The target was a DUF2147 domain-containing protein.

Target sequence: MTIRSVFATVFISIASAASGADTVVGTWKTENGETSAIQPCGSNYCIVAKSGRYAGQQIGFFSRAGDTYTGRLTDPRTKTTYSGRLIVSGNSLKLRGCATRVLCKTQTWTRLN

Starting minibinder: EEEEEEELKMFLSPEGEKAIKKIMKDFKEYVIEEYGVDEKEANRKADEIYKKYRRKRNKLAKKGDEKGLRKLFKELVKDAEEVIDELAAQ

In silico complex, binder last:
């Protein structure tokens, strides 16, 4: 009896291999307890909702500039875009989205992997 | 976006002074990060705007003047951005 159960089991446990050349990539827990992924999209980075009412929708598009990311956040209800900035610090991600220079919302997301 | 509507709703509510504080926090972060304004100066400017608009807001809220409050909110945002422009020119 030849069972080639190749061990497909190991790849889950390298959790947080935040190994990518870019630490922004990964799955993140939002402040409201939902999940979003940040992933390469072309030469840039996309944020995709992974849970909640708008799961599957792109909610951000960002370019890297040093240790920060600038770009646009998209409200999936209205498709309206706003200026955005991301700052990664280890397992924390600070997001700031602004309608005006003085009407901003800042969130902190926590890395899940 | 939802952020502007959320702040306006807070500004109109009994917790409306918190909306002004939040706008002043965003104001300070912007001028410090974008123009390197000294934190003490940013605080002083934010306090001036806060006190002015808290007084005006509370008068209108006591009267139940929602139309006036909506107009005042727009004035607050405009004034804060004008102060940003003044600080940027220094």
């Amino acid at each position: 009896m030849t069972i080639r159960s190749v061990f497909a089991t190991v790849f889950i446990s390298i959790a947080s291999a935040a190994s990518g050349a870019d630490t922004v990539v990964g799955t993140w827990k939002t402040e409201n307890g939902e999940t979003s992924a940040i992933q390469p999209c072309g030469s840039n980075y996309c944020i995709v909702a992974k849970s909640g009412r708008y799961a599957g929708q792109q909610i951000g598009f960002f370019s890297r500039a040093g240790d920060t990311y600038t770009g646009r956040l998209t409200d999936p209800r209205t498709k309206t875009t706003y200026s955005g900035r991301l700052i990664v610090s280890g397992n924390s991600l600070k997001l700031r989205g602004c309608a005006t220079r003085v009407l901003c919302k800042t969130q902190t997301w926590t890395r899940l992997n | 976006e939802e952020e502007e509507e959320e702040e306006l709703k807070m500004f109109l509510s009994p917790e409306g002074e918190k909306a002004i504080k939040k706008i002043m926090k965003d104001f300070k972060e912007y001028v410090i990060e974008e123009y390197g304004v000294d934190e003490k100066e940013a605080n002083r400017k934010a306090d001036e705007i806060y006190k002015k608009y808290r007084r005006k807001r509370n008068k209108l809220a006591k009267k139940g003047d929602e139309k006036g409050l909506r107009k005042l909110f727009k004035e607050l945002v405009k004034d804060a951005e004008e102060v940003i422009d003044e600080l940027a020119a220094q």

All structures and binding effects here were computed predictions, not measurements.

## Candidate 1: E81K

For E81K, the prediction was greatly weakened binding relative to the starting design. On binder helix 4, Glu81 had made backbone-mediated hydrogen bonds with the target's Arg101. With lysine, the binder could not be placed reliably, perhaps partly because positive charges now faced each other.

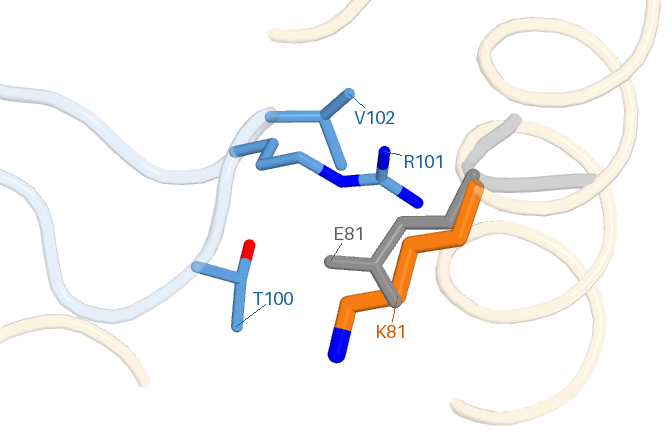
E81K laid onto the earlier pose, with the old side chain gray, the new one orange, and target Thr100, Arg101 and Val102 blue. These views use one predicted model apiece and draw its polar contacts as dashes; the text goes by what most predictions agree on, which may be fewer bonds.

## Candidate 2: E3I

The E3I variant was expected to bind far more strongly than the starting design. On binder helix 1, Glu3 had rested against target Lys105 alone. Isoleucine also reached target Tyr82, Leu103 and Cys104, suggesting that this largely nonpolar patch preferred a hydrophobic partner. Elsewhere, binder Glu81 gained packing and a salt bridge with target Arg101. This candidate became the parent sequence.

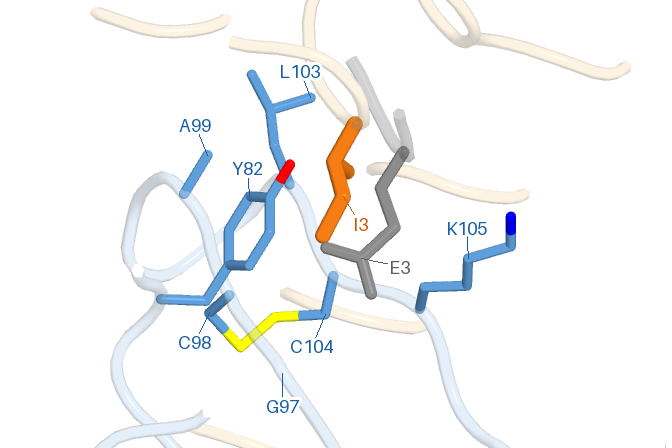
E3I beside target Tyr82, Leu103, Cys104 and Lys105.

## Candidate 3: E81Q

The model's output for E81Q was impaired binding relative to the parent sequence. Glutamine kept glutamate's size but lacked the charge for a salt bridge to target Arg101. The binder adopted another pose, with its Gln81 against target Leu103 and Lys105.

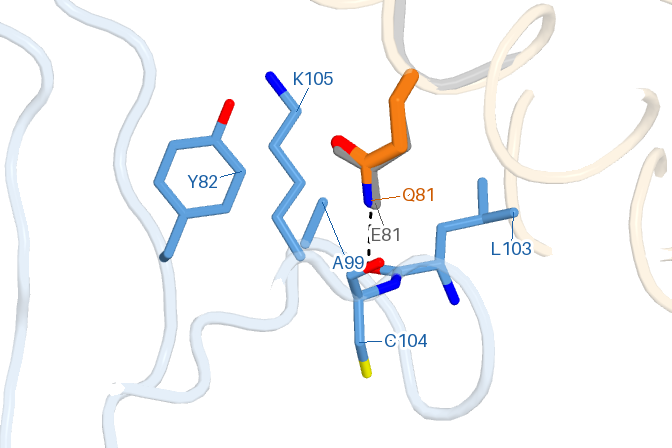
E81Q near target Leu103 and Lys105, with the old binder laid onto the new pose.

## Candidate 4: I3Y

For I3Y, computed binding was weaker than the parent's. Tyrosine reached target Gly97 and Ala99 but gave up Leu103, and binder Glu81 stopped packing against target Arg101. The larger ring apparently fitted this patch less well than isoleucine's branched chain.

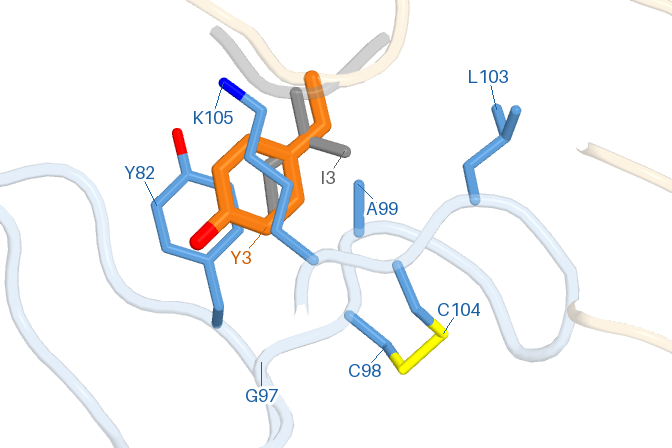
I3Y among target Tyr82, Gly97, Ala99 and Leu103.

## Candidate 5: I3A

If you made I3A instead, predicted binding went down. Alanine lost target Tyr82 and only grazed Leu103, Cys104 and Lys105. Being nonpolar seemed insufficient without the bulk to fill the space, and the parent sequence kept Ile3.

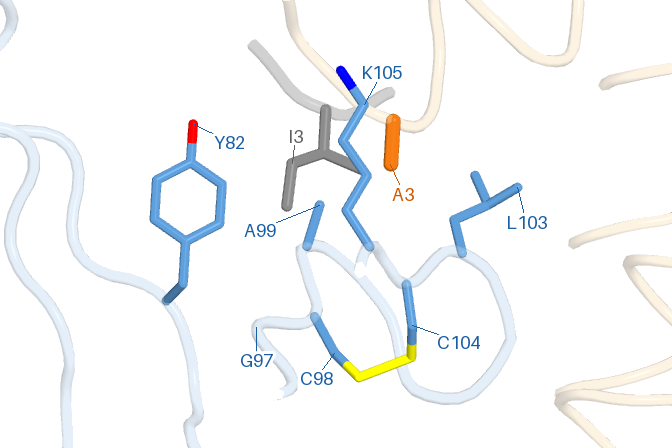
I3A facing target Tyr82, Leu103, Cys104 and Lys105.

## Candidate 6: V77I

The V77I variant's modelled grip was about as tight as the parent's. On binder helix 4, Val77 had touched target Leu103, and isoleucine, one carbon larger, reached Val102 as well. The added contact brought no evident benefit, so valine stayed.

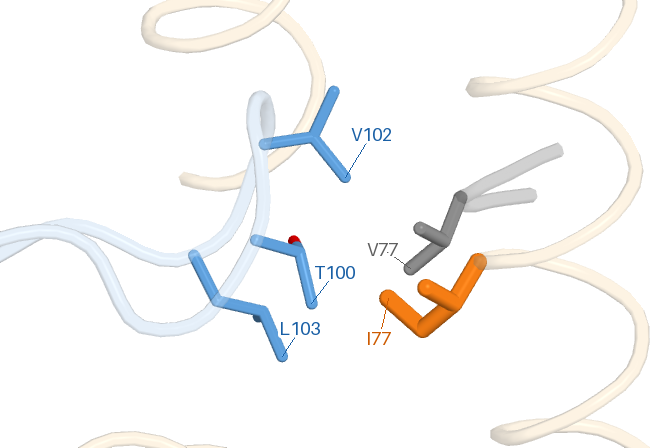
V77I next to target Val102 and Leu103.

## Candidate 7: F27D

For F27D, the prediction was severely weakened binding relative to the parent sequence. Phe27, on binder helix 2, had lain against target Val102, and with aspartate no dependable pose emerged. A short, charged side chain was probably a poor cover for that hydrophobic valine.

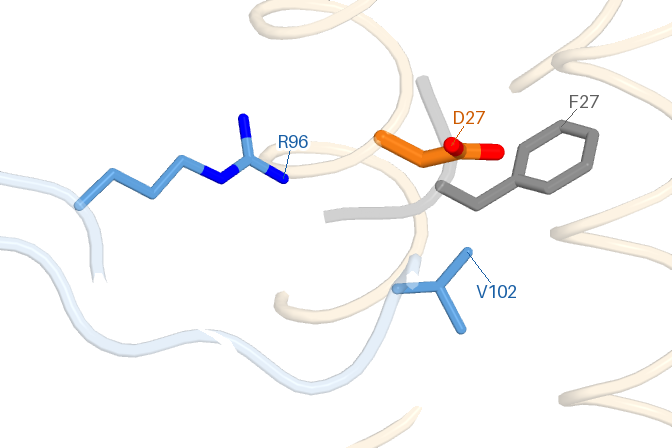
F27D with target Arg96 and Val102.

## Candidate 8: E81S

The E81S variant was expected to bind far more weakly than the parent sequence. Serine could form hydrogen bonds, but had neither the reach nor the charge that binder Glu81 had offered target Arg101. The binder's position on the target became uncertain.

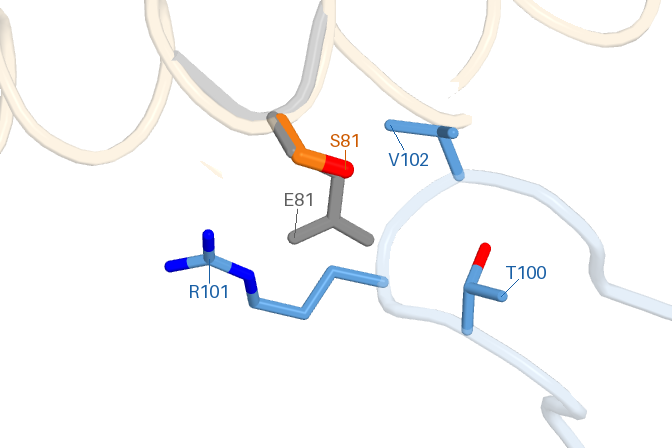
E81S laid onto the earlier pose, near target Thr100, Arg101 and Val102.

## Candidate 9: I23A

The model's output for I23A was badly impaired binding compared with the parent. Ile23, on binder helix 2, had nestled against target Val102 and Leu103. Trimming it to alanine left no convincing arrangement of the complex, plausibly because important hydrophobic packing was gone.

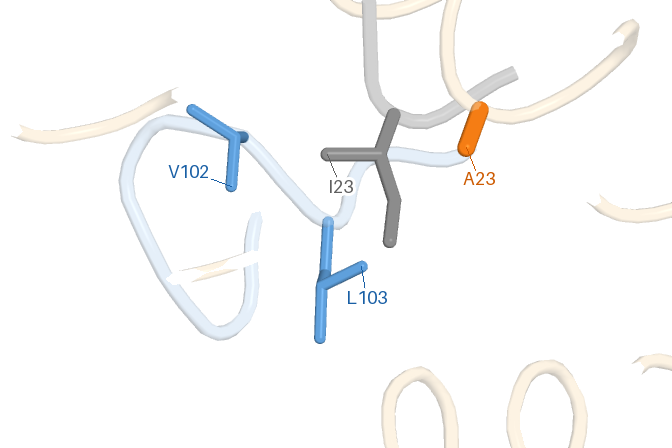
I23A opposite target Val102 and Leu103.

## Candidate 10: E1S

For E1S, computed binding was tighter than the parent's. In the loop at the binder's amino terminus, Glu1 had only brushed target Thr80, Tyr82 and Ala99. Serine settled against that tyrosine, perhaps because a small, neutral side chain was easier to accommodate. E1S joined E3I in the parent sequence.

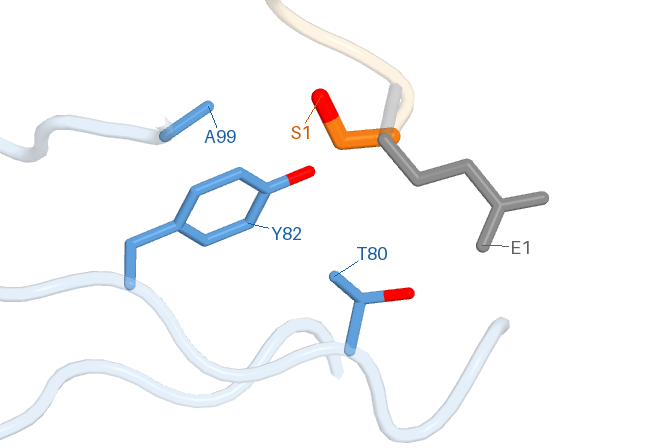
E1S beside target Thr80, Tyr82 and Ala99.

## Candidate 11: Y30Q

If you made Y30Q in this parent, predicted binding stayed roughly level. At this site on binder helix 2, glutamine leaned on target Arg101 as tyrosine had, although binder Glu81 lost its own packing there. The aromatic ring seemed dispensable, but the mutation was not kept.

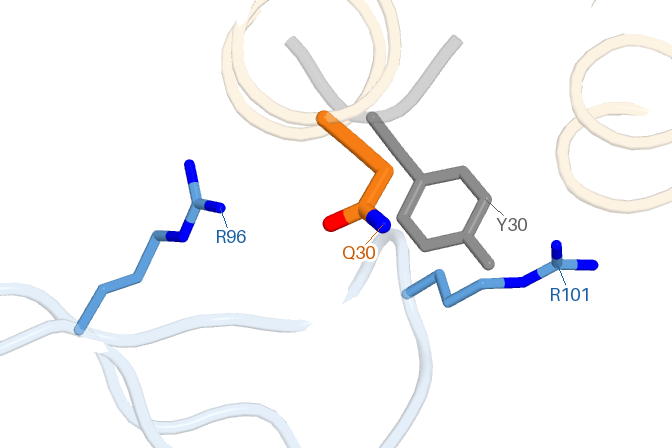
Y30Q near target Arg96 and Arg101.

## Candidate 12: E81I

The E81I variant's modelled grip was looser than the parent's. Isoleucine's side chain could offer target Arg101 neither charge nor hydrogen bonds. The pose changed, bringing binder Ile81 against target Leu103, Cys104 and Lys105, and this packing apparently did not make up the loss.

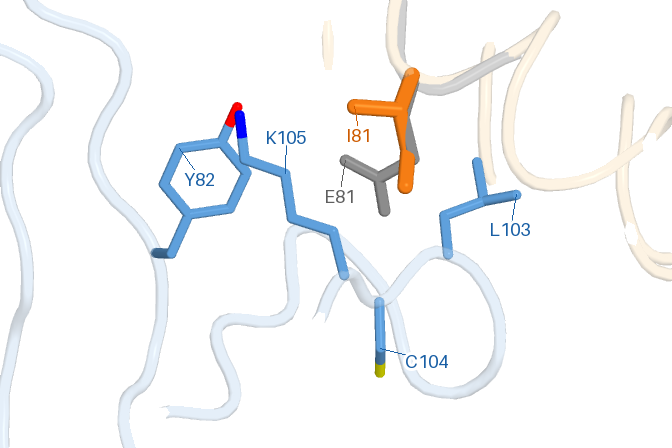
E81I by target Leu103, Cys104 and Lys105, with the old binder laid onto the new pose.

## Candidate 13: E81H

For E81H, the prediction was sharply weakened binding relative to the parent sequence. No trustworthy pose was found. Histidine, polar but usually uncharged, presumably could not replace an acid as the partner of target Arg101, and the binder kept Glu81.

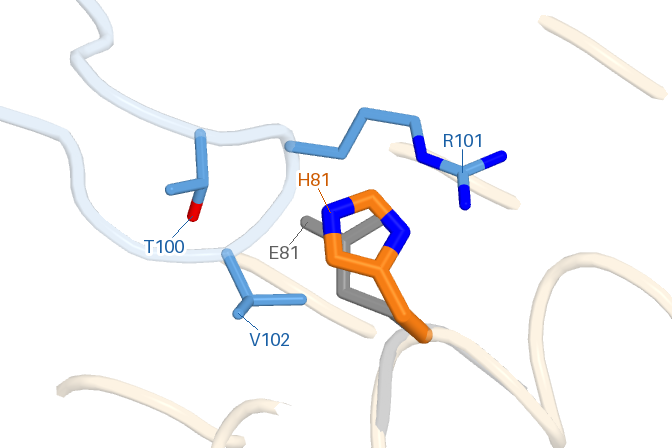
E81H laid onto the earlier pose, beside target Thr100, Arg101 and Val102.

## Candidate 14: I84Y

The I84Y variant was expected to bind more weakly than the parent sequence. On binder helix 4, tyrosine kept isoleucine's contact with target Arg101 and added Val102, which binder Glu81 now touched too. However, binder Ser1 left target Tyr82, and binder Asp26 lost its packing against target Val102 and its hydrogen bond to the target's Cys104 backbone. The bulky ring may have nudged the binder out of position.

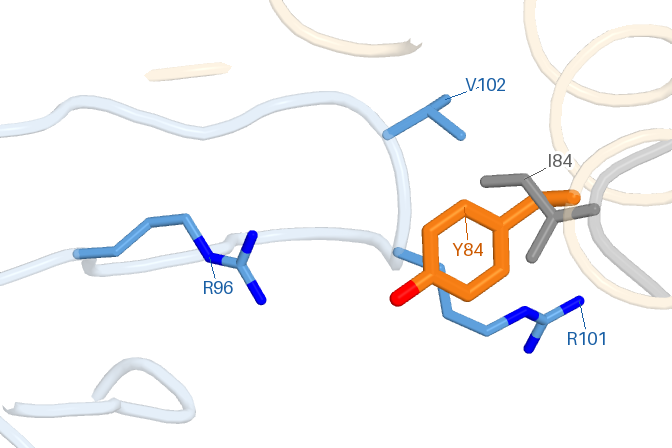
I84Y near target Arg101 and Val102, with the old binder laid onto the new pose.

## Candidate 15: Y30T

The model's output for Y30T was improved binding over the parent. Threonine preserved the packing against target Arg101 and added hydrogen bonds to that residue's backbone and to target Arg96. Binder Asp26 gained a salt bridge and a backbone hydrogen bond with the same Arg96. Meanwhile, binder Glu33 lost its salt bridges to target Arg85 and Arg96, gaining a backbone hydrogen bond with the former.

Since glutamine had changed little, the benefit probably reflected threonine's compact shape and hydroxyl more than polarity alone. Y30T was carried into the parent sequence.

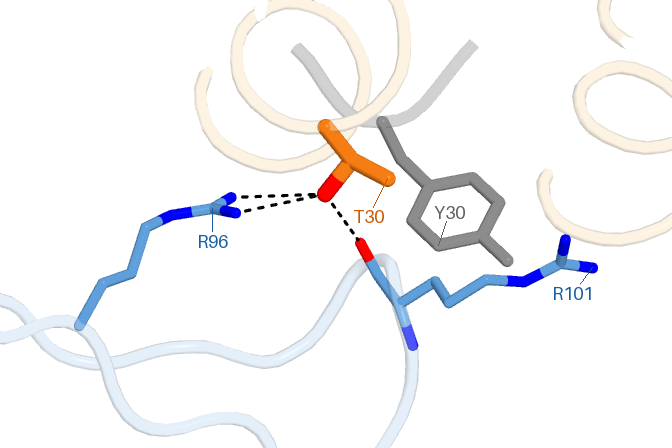
Y30T with target Arg96 and Arg101.

## Candidate 16: D26Q

For D26Q, computed binding was weaker than the parent's. On binder helix 2, glutamine still touched target Val102 and Cys104, but the salt bridge to target Arg96 became a hydrogen bond, and binder residues 22 and 26 both lost their bonds to the target's Cys104 backbone. Binder Tyr35 also stopped packing against target Arg101, while binder Val77 reached target Thr100. Aspartate's charge and shorter length likely suited this network better.

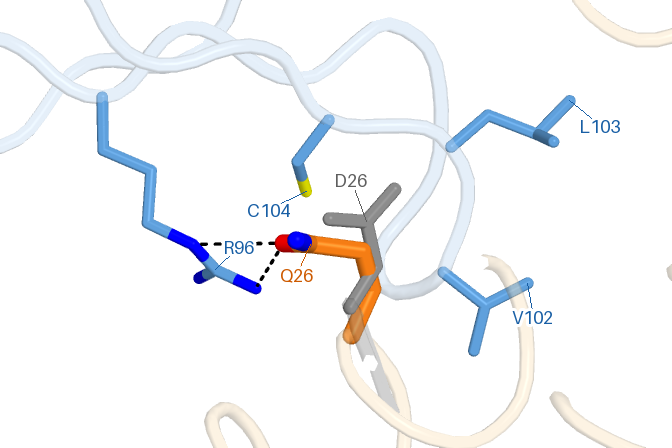
D26Q among target Arg96, Val102 and Cys104.

## What the target wanted

The best design combined E1S/E3I/Y30T and was predicted to bind far better than the start, with a confidently modelled interface.

Final sequence: SEIEEEELKMFLSPEGEKAIKKIMKDFKETVIEEYGVDEKEANRKADEIYKKYRRKRNKLAKKGDEKGLRKLFKELVKDAEEVIDELAAQ

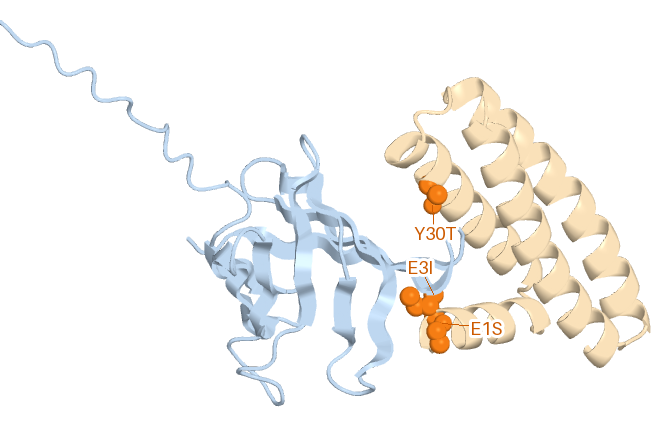
The final complex, with the target pale blue, the binder pale orange, and the side chains changed by E1S/E3I/Y30T as orange spheres.

The predictions favored hydrophobic cover for the target's Val102 and Leu103, supplied by binder Ile23 and Phe27, with either valine or isoleucine at position 77. At binder position 3, a medium-sized, branched hydrophobic side chain best spanned target Tyr82 and Leu103, and a small serine suited position 1.

Around that patch, they favored well-placed polar partners for the target's arginines: binder Glu81 for target Arg101, binder Asp26 for target Arg96, and binder Thr30 hydrogen bonding to both.

They argued against giving up the binder's acids at positions 26 and 81, shrinking 3 or 23 to alanine, putting an acid at 3 or 27, or placing a bulky tyrosine at 3 or 84.